# Designing a minibinder against an Rrf2 family regulator

A tyrosine sits next to an isoleucine on a helix of the target, offering a binder both an aromatic ring and a hydroxyl group. The target is an Rrf2 family transcriptional regulator from Eubacteriales, and the binder is a helical protein of 82 residues. All structures and outcomes here come from computation, not experiment.

Target sequence: MKISAKGKYGLAAMIFIAQQPADECITVLRISETLDISKIYLEQVFALLKKAELVISIKGSSGGYRLSKQSKEITAFDILNAVDVSLFETTDKNISDKASYISKALDEILWKEFDNTIVKYFTGITLYELADASSKNQAGKEIMYYI

Starting binder: SAEEFDRRVRRALEEFLAKAAAGEQTEKDFNDAAQISLLVRESPPDAFSDAVKEAYRRALEVLLRLAASGQASSDIVRELVQ

The two are predicted to dock like this:
């Protein structure tokens, strides 16, 4: 299993927004410049995040994006499922029709538990705790620079 | 719209190709084109027009050449080939 660039950029963008004051709207341009991610790529990521109702867009000169709900109510699973759907899709694990007894054993013992564990893992991680950890890491670096 | 986004992606890749042919691409141009190429590769086969897919194929060749020659960072290009 490998998290795609969409997944990584979606997580990074959401963490960045969650680190800002909750009433602040963040532009795609600011995220693009801060995270060094193509504006075109981020526009697609935000289209997916908005479709999943994880962000809302605000129009106007003070516009941008903000979270649709509290960061404690958003999970890593929610974000990844919105932008990297293939990450959680079941793969065709059938080896061949003649080897169906092997494929069945793999599904029963290995793949189903693996898939369930992965979903549980990401659902157990909130955007709030990711943003909190990111903020603490950022503050720790700043203190070290001034000591 | 999906059609407008398709045109924007194609234009961005074609603009990169033109700059690269003239030897005028910046590091930002390279990074943007590489990330847009990742977007195309990560998308479903029917998400983009054949024109975008052709621009992507040509852009990928140029990105690989520039990275191999040391003219640009190879980190993002390694992700493209995986």
């Amino acid at each position: 299993m490998k998290i795609s660039a969409k997944g990584k950029y979606g997580l990074a963008a959401m963490i960045f927004i969650a680190q800002q004051p909750a009433d602040e709207c963040i532009t795609v341009l600011r995220i693009s410049e801060t995270l060094d991610i193509s504006k075109i790529y981020l526009e697609q990521v935000f289209a997916l995040l908005k479709k999943a109702e994880l962000v809302i867009s605000i129009k106007g000169s003070s516009g941008g994006y903000r979270l649709s709900k509290q960061s404690k109510e958003i999970t890593a699973f929610d974000i990844l499922n919105a932008v990297d759907v293939s990450l959680f899709e079941t793969t065709d694990k059938n080896i061949s029709d003649k080897a169906s007894y092997i494929s069945k054993a793999l599904d029963e013992i290995l793949w189903k538990e693996f898939d369930n564990t992965i979903v549980k893992y990401f659902t157990g991680i909130t955007l709030y705790e990711l943003a909190d950890a990111s903020s603490k890491n950022q503050a720790g670096k700043e203190i070290m620079y001034y000591i | 719209s999906a059609e407008e986004f398709d045109r924007r992606v194609r234009r961005a890749l074609e603009e990169f190709l033109a700059k690269a042919a003239a030897g005028e691409q910046t590091e930002k141009d390279f990074n943007d084109a590489a990330q847009i190429s990742l977007l195309v590769r990560e998308s479903p086969p029917d998400a983009f027009s054949d024109a975008v897919k052709e621009a992507y194929r040509r852009a990928l060749e140029v990105l690989l050449r520039l990275a191999a020659s040391g003219q640009a960072s190879s980190d993002i290009v390694r992700e493209l080939v995986q």

At the start, the binder's first helix brings Phe5 and Arg8 to the target, and its second brings Gln35, Ile36, Leu39 and Glu42. Glu79 and Gln82 make contact near the end of the chain. Each design modifies the baseline, meaning the best binder so far.

## 1. Leu17 to Ile, Ser43 to Asn

The variant with Leu17 to Ile and Ser43 to Asn is predicted to bind more strongly than the starting binder. Position 17, in the first helix, has no stable target contact either way. In the loop, Ser43 only grazes the target's Lys6, whereas the longer Asn hydrogen-bonds to the target's Gln44. That bond is a plausible, though unisolated, cause. Both substitutions enter the baseline.

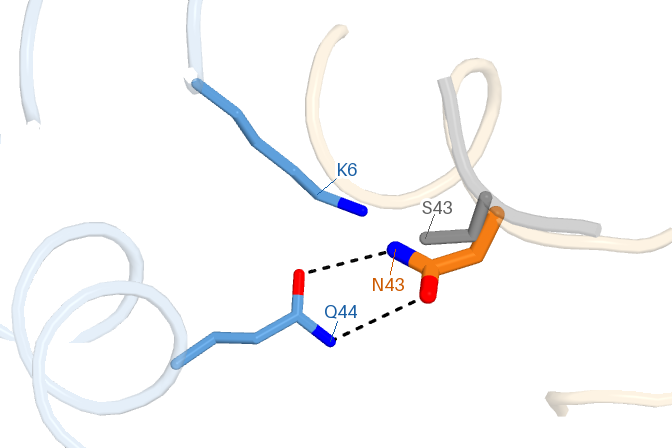
Ser43 to Asn near target Lys6 and Gln44, with the old side chain gray, the new one orange and target residues blue. Only one of the repeated predictions is pictured each time, with dashes for its possible hydrogen bonds; the text goes by what most predictions agree on, which may be fewer bonds.

## 2. Ala12 to Leu, Glu79 to His

Carrying Ala12 to Leu and Glu79 to His, the binder is impaired in predicted binding. Leu12 turns a light touch on the target's Ile40 into packing, and the binder's Arg8 joins it there. In the fourth helix, however, His79 gives up Glu's salt bridge to the target's Lys8. The added packing may not repay that loss.

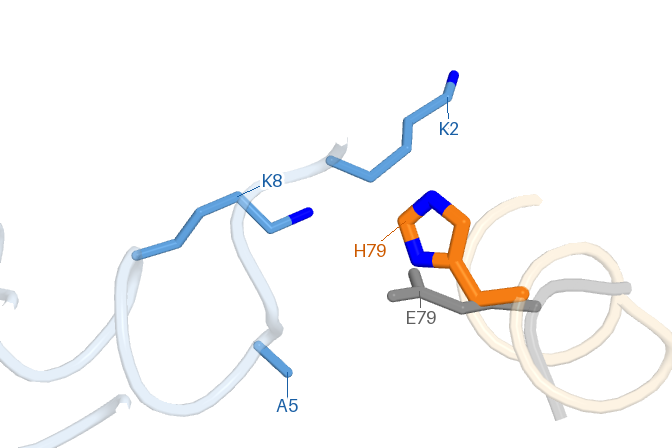
Glu79 to His beside target Lys2, Ala5 and Lys8.

## 3. Leu39 to Ile, Glu79 to Lys

Leu39 to Ile with Glu79 to Lys is predicted to underperform the baseline by far. No reliable complex emerges, so only the old contacts guide us. Leu39 packs against the target's Tyr41 and Gln44, where a differently branched Ile may fit poorly. Lys79 would confront the target's Lys8 with a like charge.

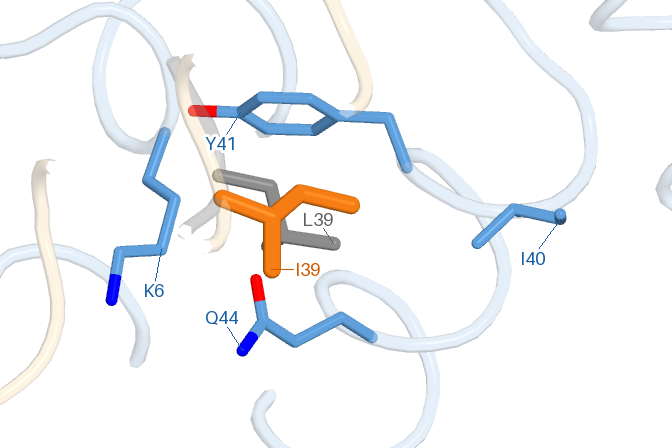
Leu39 to Ile among target Lys6, Ile40, Tyr41 and Gln44.

## 4. Leu38 to Trp, Glu42 to Tyr

Set against the baseline, the variant with Leu38 to Trp and Glu42 to Tyr has far inferior computed binding. Its placement is uncertain. In the baseline, Leu38 brushes the target's Ala5 and Tyr41, while Glu42 packs on Ala5 and hydrogen-bonds to its backbone and to Tyr41. The large rings may crowd this spot.

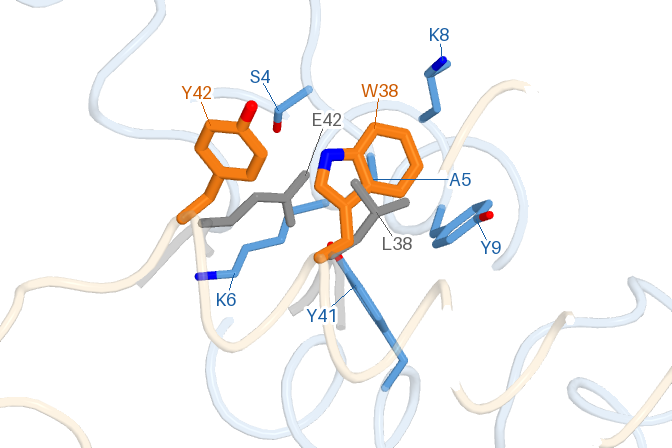
Glu42 to Tyr and Leu38 to Trp near target Ala5, Lys6, Tyr9 and Tyr41.

## 5. Leu38 to Tyr, Leu39 to Val

With Leu38 to Tyr and Leu39 to Val, the binder is expected to grip the target far less tightly. The model cannot settle on a complex. The shorter Val39 may fall short of the target's Tyr41 and Gln44, and Tyr38 may be too bulky beside the target's Ala5.

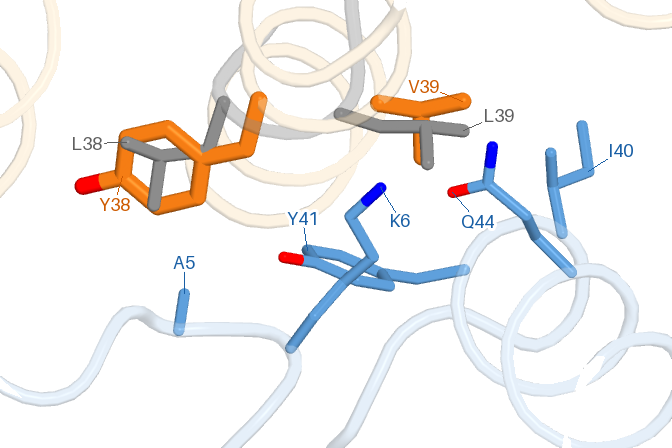
Leu39 to Val and Leu38 to Tyr near target Ala5, Ile40, Tyr41 and Gln44.

## 6. Arg8 to Lys

The Arg8 to Lys variant is expected to bind more strongly than the baseline. Both side chains form a salt bridge with the target's Glu43, but Arg also lies close to the target's positively charged Lys39. Lys appears to keep the attraction while escaping the repulsion. This substitution is carried forward.

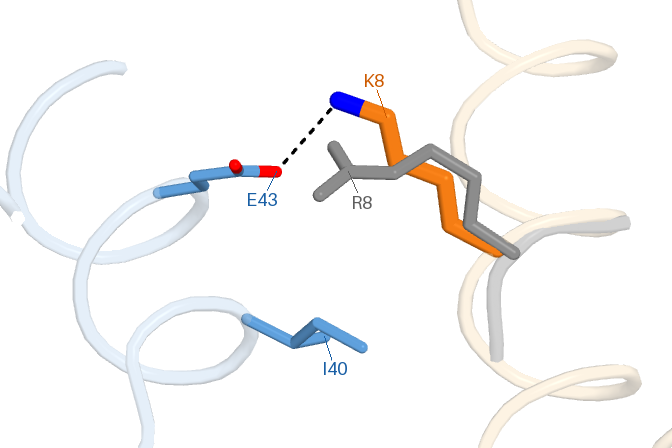
Arg8 to Lys beside target Ile40 and Glu43.

## 7. Gln35 to Glu, Asn43 to Tyr

Carrying Gln35 to Glu and Asn43 to Tyr, the binder is severely impaired in predicted binding. No dependable arrangement is found. Gln35 packs against the target's Tyr9, Ile37 and Ser38 and hydrogen-bonds to the backbone of Asp36 and Ser38. Glu has a similar shape but cannot donate hydrogen bonds from its charged side chain. Tyr43 also removes the amide that bonds to the target's Gln44.

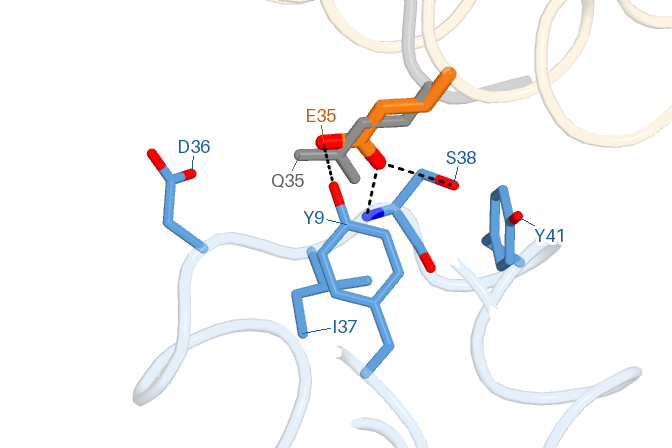
Gln35 to Glu among target Tyr9, Asp36, Ile37, Ser38 and Tyr41.

## 8. Glu42 to Asp, Glu79 to His

Glu42 to Asp with Glu79 to His is predicted to fall far below the baseline. Asp42 keeps the charge but loses the hydrogen bonds to the target's Ala5 and Tyr41, suggesting that reach matters. His79 loses what is, in this baseline, only a faint contact with the target's Lys8. The binder's Asp32 also stops packing on the target's Ser38.

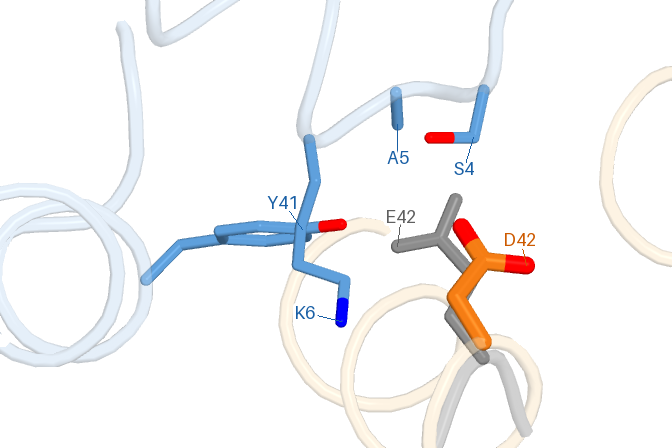
Glu42 to Asp near target Ser4, Ala5, Lys6 and Tyr41.

## 9. Lys8 to Tyr, Asn43 to Ser

The variant with Lys8 to Tyr and Asn43 to Ser proves far inferior in computed binding. Tyr8 packs on the target's Ile40 but forfeits the salt bridge to Glu43. Ser43 exchanges the bond to the target's Gln44 for a glancing touch on Lys6. Packing seems a poor replacement for these polar contacts.

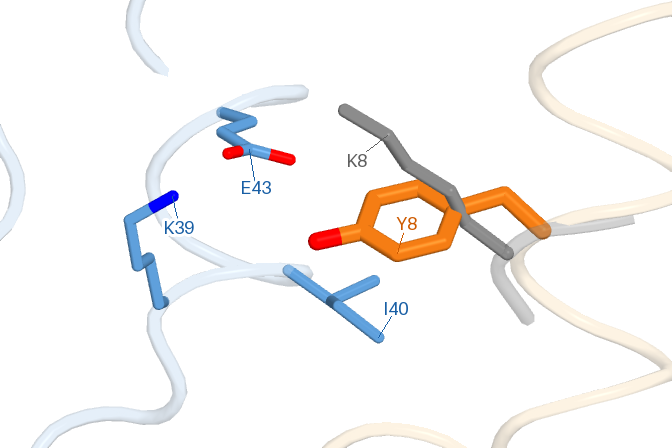
Lys8 to Tyr beside target Lys39, Ile40 and Glu43.

## 10. Glu79 to Gln

The Glu79 to Gln form is expected to grip the target about as tightly as the baseline, which stays. Either side chain only skims the target's Lys8, so the charge seems dispensable here. The binder's Asp32 again leaves the target's Ser38, at no evident cost.

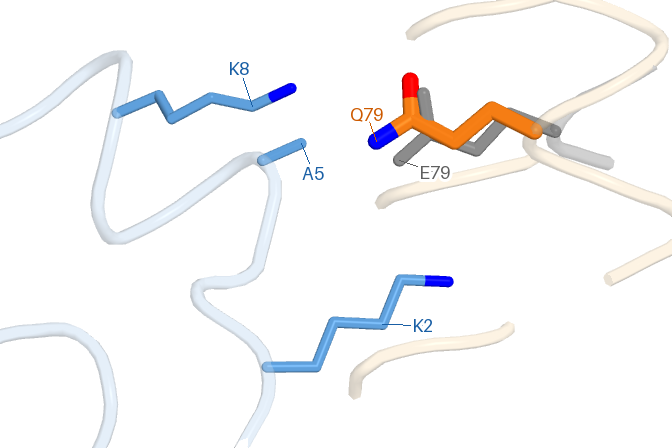
Glu79 to Gln beside target Lys2, Ala5 and Lys8.

## 11. Phe5 to Tyr, Asn43 to Ser

The variant with Phe5 to Tyr and Asn43 to Ser is predicted to bind on par with the baseline. Tyr5 keeps the ring's packing on the target's Ile40 and Gln44 and adds a hydrogen bond to the Ile40 backbone. Ser43 loses the bond to Gln44. Gain and loss may cancel, and neither substitution is kept.

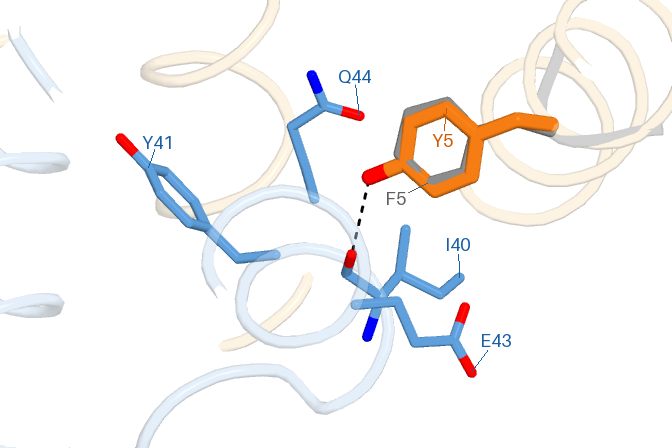
Phe5 to Tyr near target Ile40, Tyr41, Glu43 and Gln44.

## 12. Gln35 to Glu, Glu42 to His

Carrying Gln35 to Glu and Glu42 to His, the binder is greatly impaired in predicted binding. It finds no convincing position. Both original residues hydrogen-bond to the target's backbone, Gln35 at Asp36 and Ser38 and Glu42 at Ala5, so the second helix may lose its anchors together.

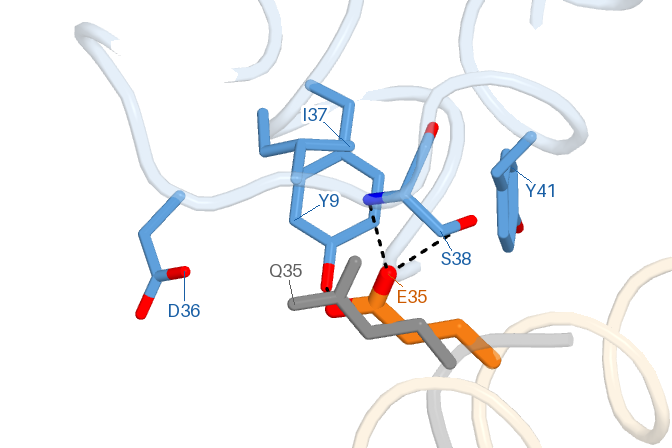
Gln35 to Glu near target Tyr9, Asp36, Ile37 and Ser38.

## 13. Gln35 to Phe, Leu38 to Asp

Gln35 to Phe with Leu38 to Asp is predicted to trail the baseline by far. Phe35 packs on the target's Tyr9, Ile37, Ser38 and Tyr41 but makes no backbone hydrogen bonds, suggesting that filling the space is not enough. Asp38 touches the target's Ala5 and Tyr41 as lightly as Leu does, though now with a charge. The binder's Glu42 shifts its packing from the target's Ala5 to Lys6.

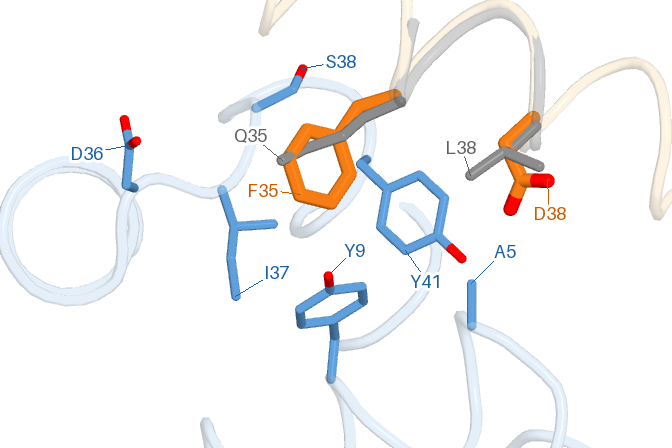
Gln35 to Phe and Leu38 to Asp near target Ala5, Tyr9, Ile37, Ser38 and Tyr41.

## 14. Gln35 to Thr, Leu39 to Thr

Against the baseline, the variant with Gln35 to Thr and Leu39 to Thr shows far inferior computed binding. The complex is too uncertain to read. Thr is probably too short for Gln35's bonds to the target's backbone or Leu39's packing on its Tyr41 and Gln44, and its branching suits a helix poorly.

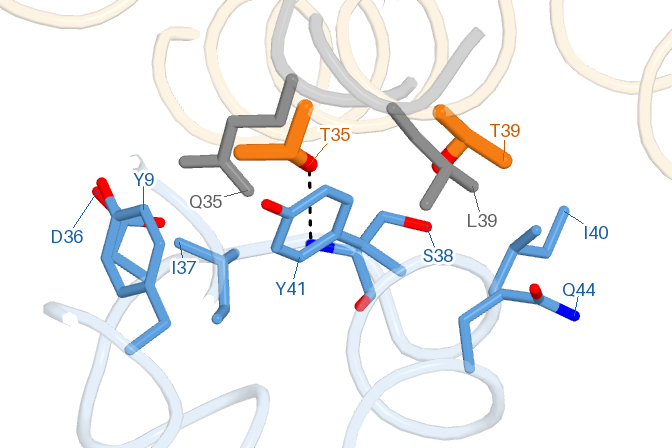
Gln35 to Thr and Leu39 to Thr near target Asp36, Ser38, Tyr41 and Gln44.

## 15. Phe5 to His, Lys8 to Tyr

With Phe5 to His and Lys8 to Tyr, the binder is expected to hold the target far less tightly. No trustworthy structure results. His offers a smaller, more polar ring to the target's Ile40 and Gln44, and Tyr cannot form a salt bridge with its Glu43. Either could loosen the first helix's hold.

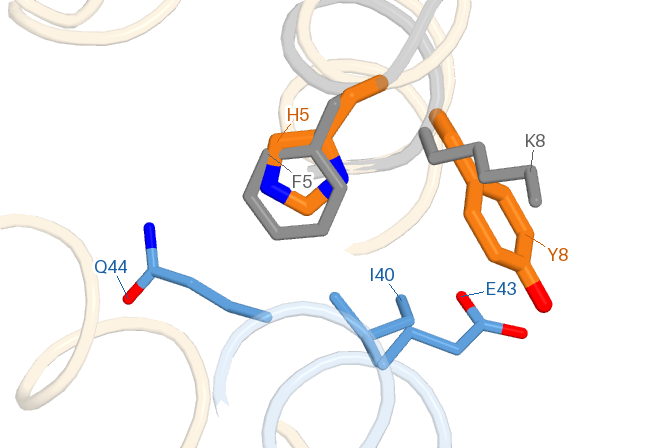
Phe5 to His and Lys8 to Tyr near target Ile40, Glu43 and Gln44.

## 16. Phe5 to Tyr, Ile76 to Thr

The variant with Phe5 to Tyr and Ile76 to Thr is predicted to bind more strongly than the baseline. Tyr5 again adds a hydrogen bond to the target's Ile40 backbone, this time with the binder's Asn43 retained. In the fourth helix, Thr76 grazes the target's Tyr9 just as Ile does, and Asp32 loses its packing on the target's Ser38. The new bond is the likelier cause, though Thr76 may contribute. Both substitutions join the baseline.

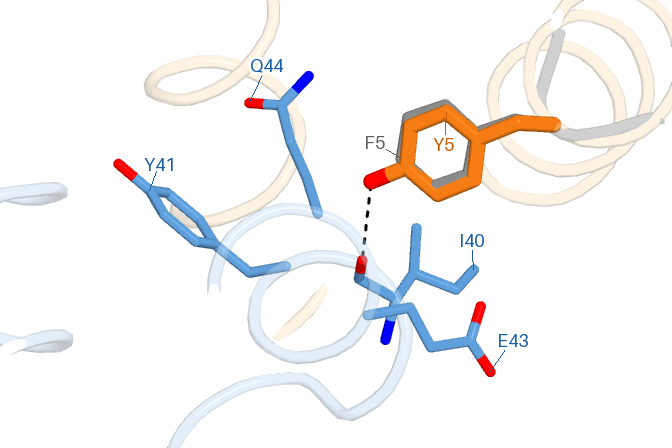
Phe5 to Tyr beside target Ile40, Tyr41, Glu43 and Gln44.

## 17. Arg41 to Lys

Carrying Arg41 to Lys, the binder is essentially unchanged in predicted binding. Although this position lies in the second helix, neither side chain makes a lasting target contact, and the charge is conserved. The baseline keeps Arg.

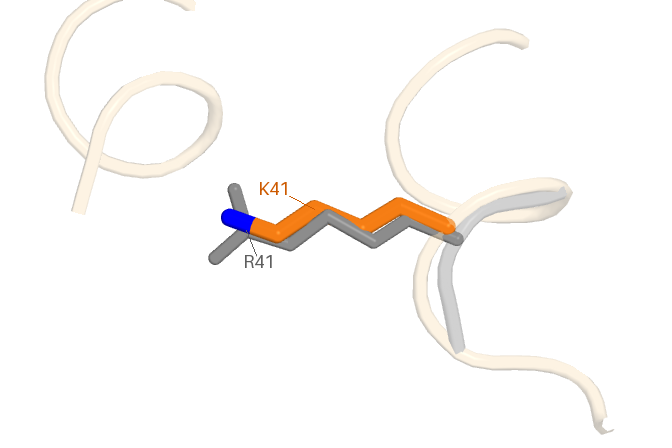
Arg41 to Lys, with no target residue close enough to draw.

## 18. Lys8 to Pro, Ile36 to Thr

Lys8 to Pro with Ile36 to Thr is predicted to underperform the baseline greatly. No clear binding mode appears. Both original residues pack on the target's Ile40 in this baseline. Pro removes the salt bridge to the target's Glu43 and may distort the first helix, while Thr offers less hydrophobic surface.

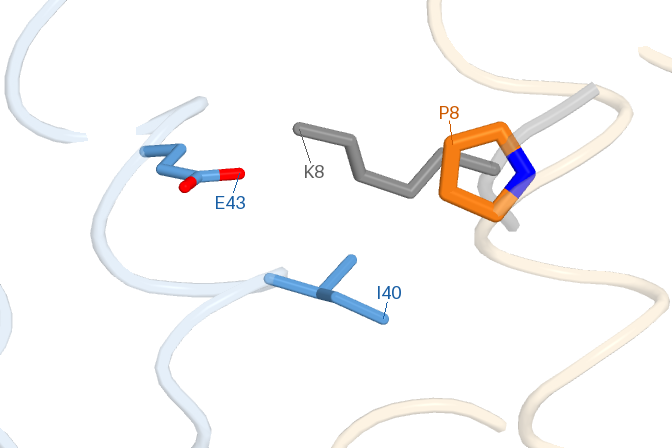
Lys8 to Pro beside target Ile40 and Glu43.

## 19. Gln35 to Lys, Glu79 to Asp

The variant with Gln35 to Lys and Glu79 to Asp is far inferior in computed binding. Its orientation remains unresolved. Lys can donate hydrogen bonds but cannot accept them as Gln's amide does, so it may not suit the target's backbone at Asp36 and Ser38. The shorter Asp79 may miss the salt bridge that Glu makes with the target's Lys8 in this baseline.

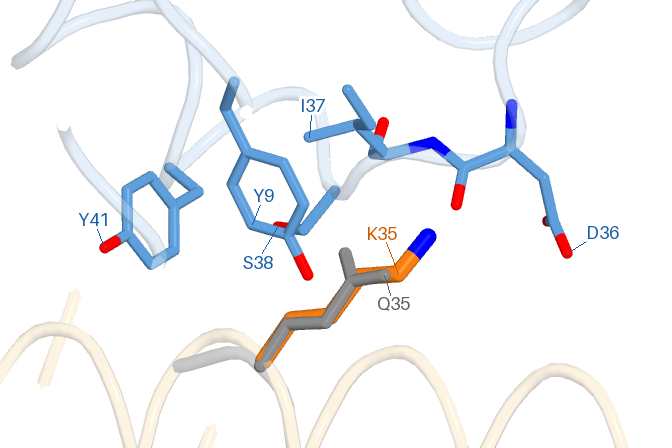
Gln35 to Lys, laid onto the earlier design's pose, near target Tyr9, Asp36, Ile37 and Ser38.

## What the target wants

Design 16 is the best overall, with a confidently modelled interface and far better predicted binding than the start. It carries Phe5 to Tyr, Arg8 to Lys, Leu17 to Ile, Ser43 to Asn and Ile76 to Thr.

Final binder: SAEEYDRKVRRALEEFIAKAAAGEQTEKDFNDAAQISLLVRENPPDAFSDAVKEAYRRALEVLLRLAASGQASSDTVRELVQ

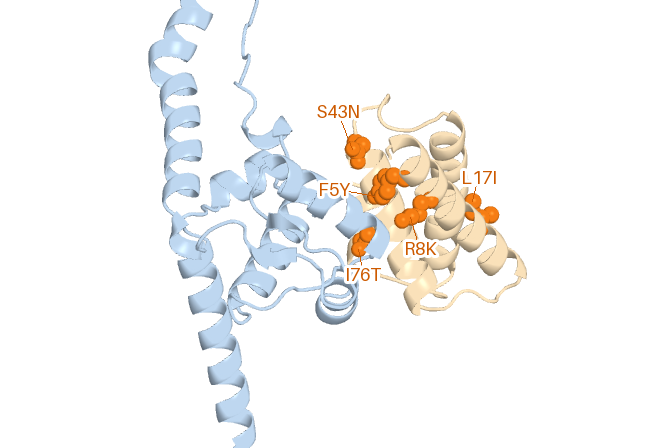
The final complex, with the target pale blue, the binder pale orange and side chains that differ from the start as orange spheres.

The predictions favor nonpolar packing around the target's Ile40, Tyr41 and Gln44, supplied by the binder's Tyr5, Ile36 and Leu39, with Leu38 resting on the target's Ala5. Around this core they favor polar groups of suitable reach. Gln35, Glu42 and the hydroxyl of Tyr5 bond to the target's backbone, Glu42 also to its Tyr41, and Asn43 to its Gln44. At position 8, Lys is preferred to Arg opposite the target's Glu43. Near the binder's end, Gln82 bonds to the target's Lys2 and Glu79 pairs with its Lys8, although Gln79 does about as well where tested.

The predictions disfavor trading these hydrogen bonds or the position 8 salt bridge for aromatic packing, shortening Glu42, replacing Gln35 or Leu39, and putting bulk or charge at position 38. These warnings all come from paired substitutions, so each position's share remains an inference.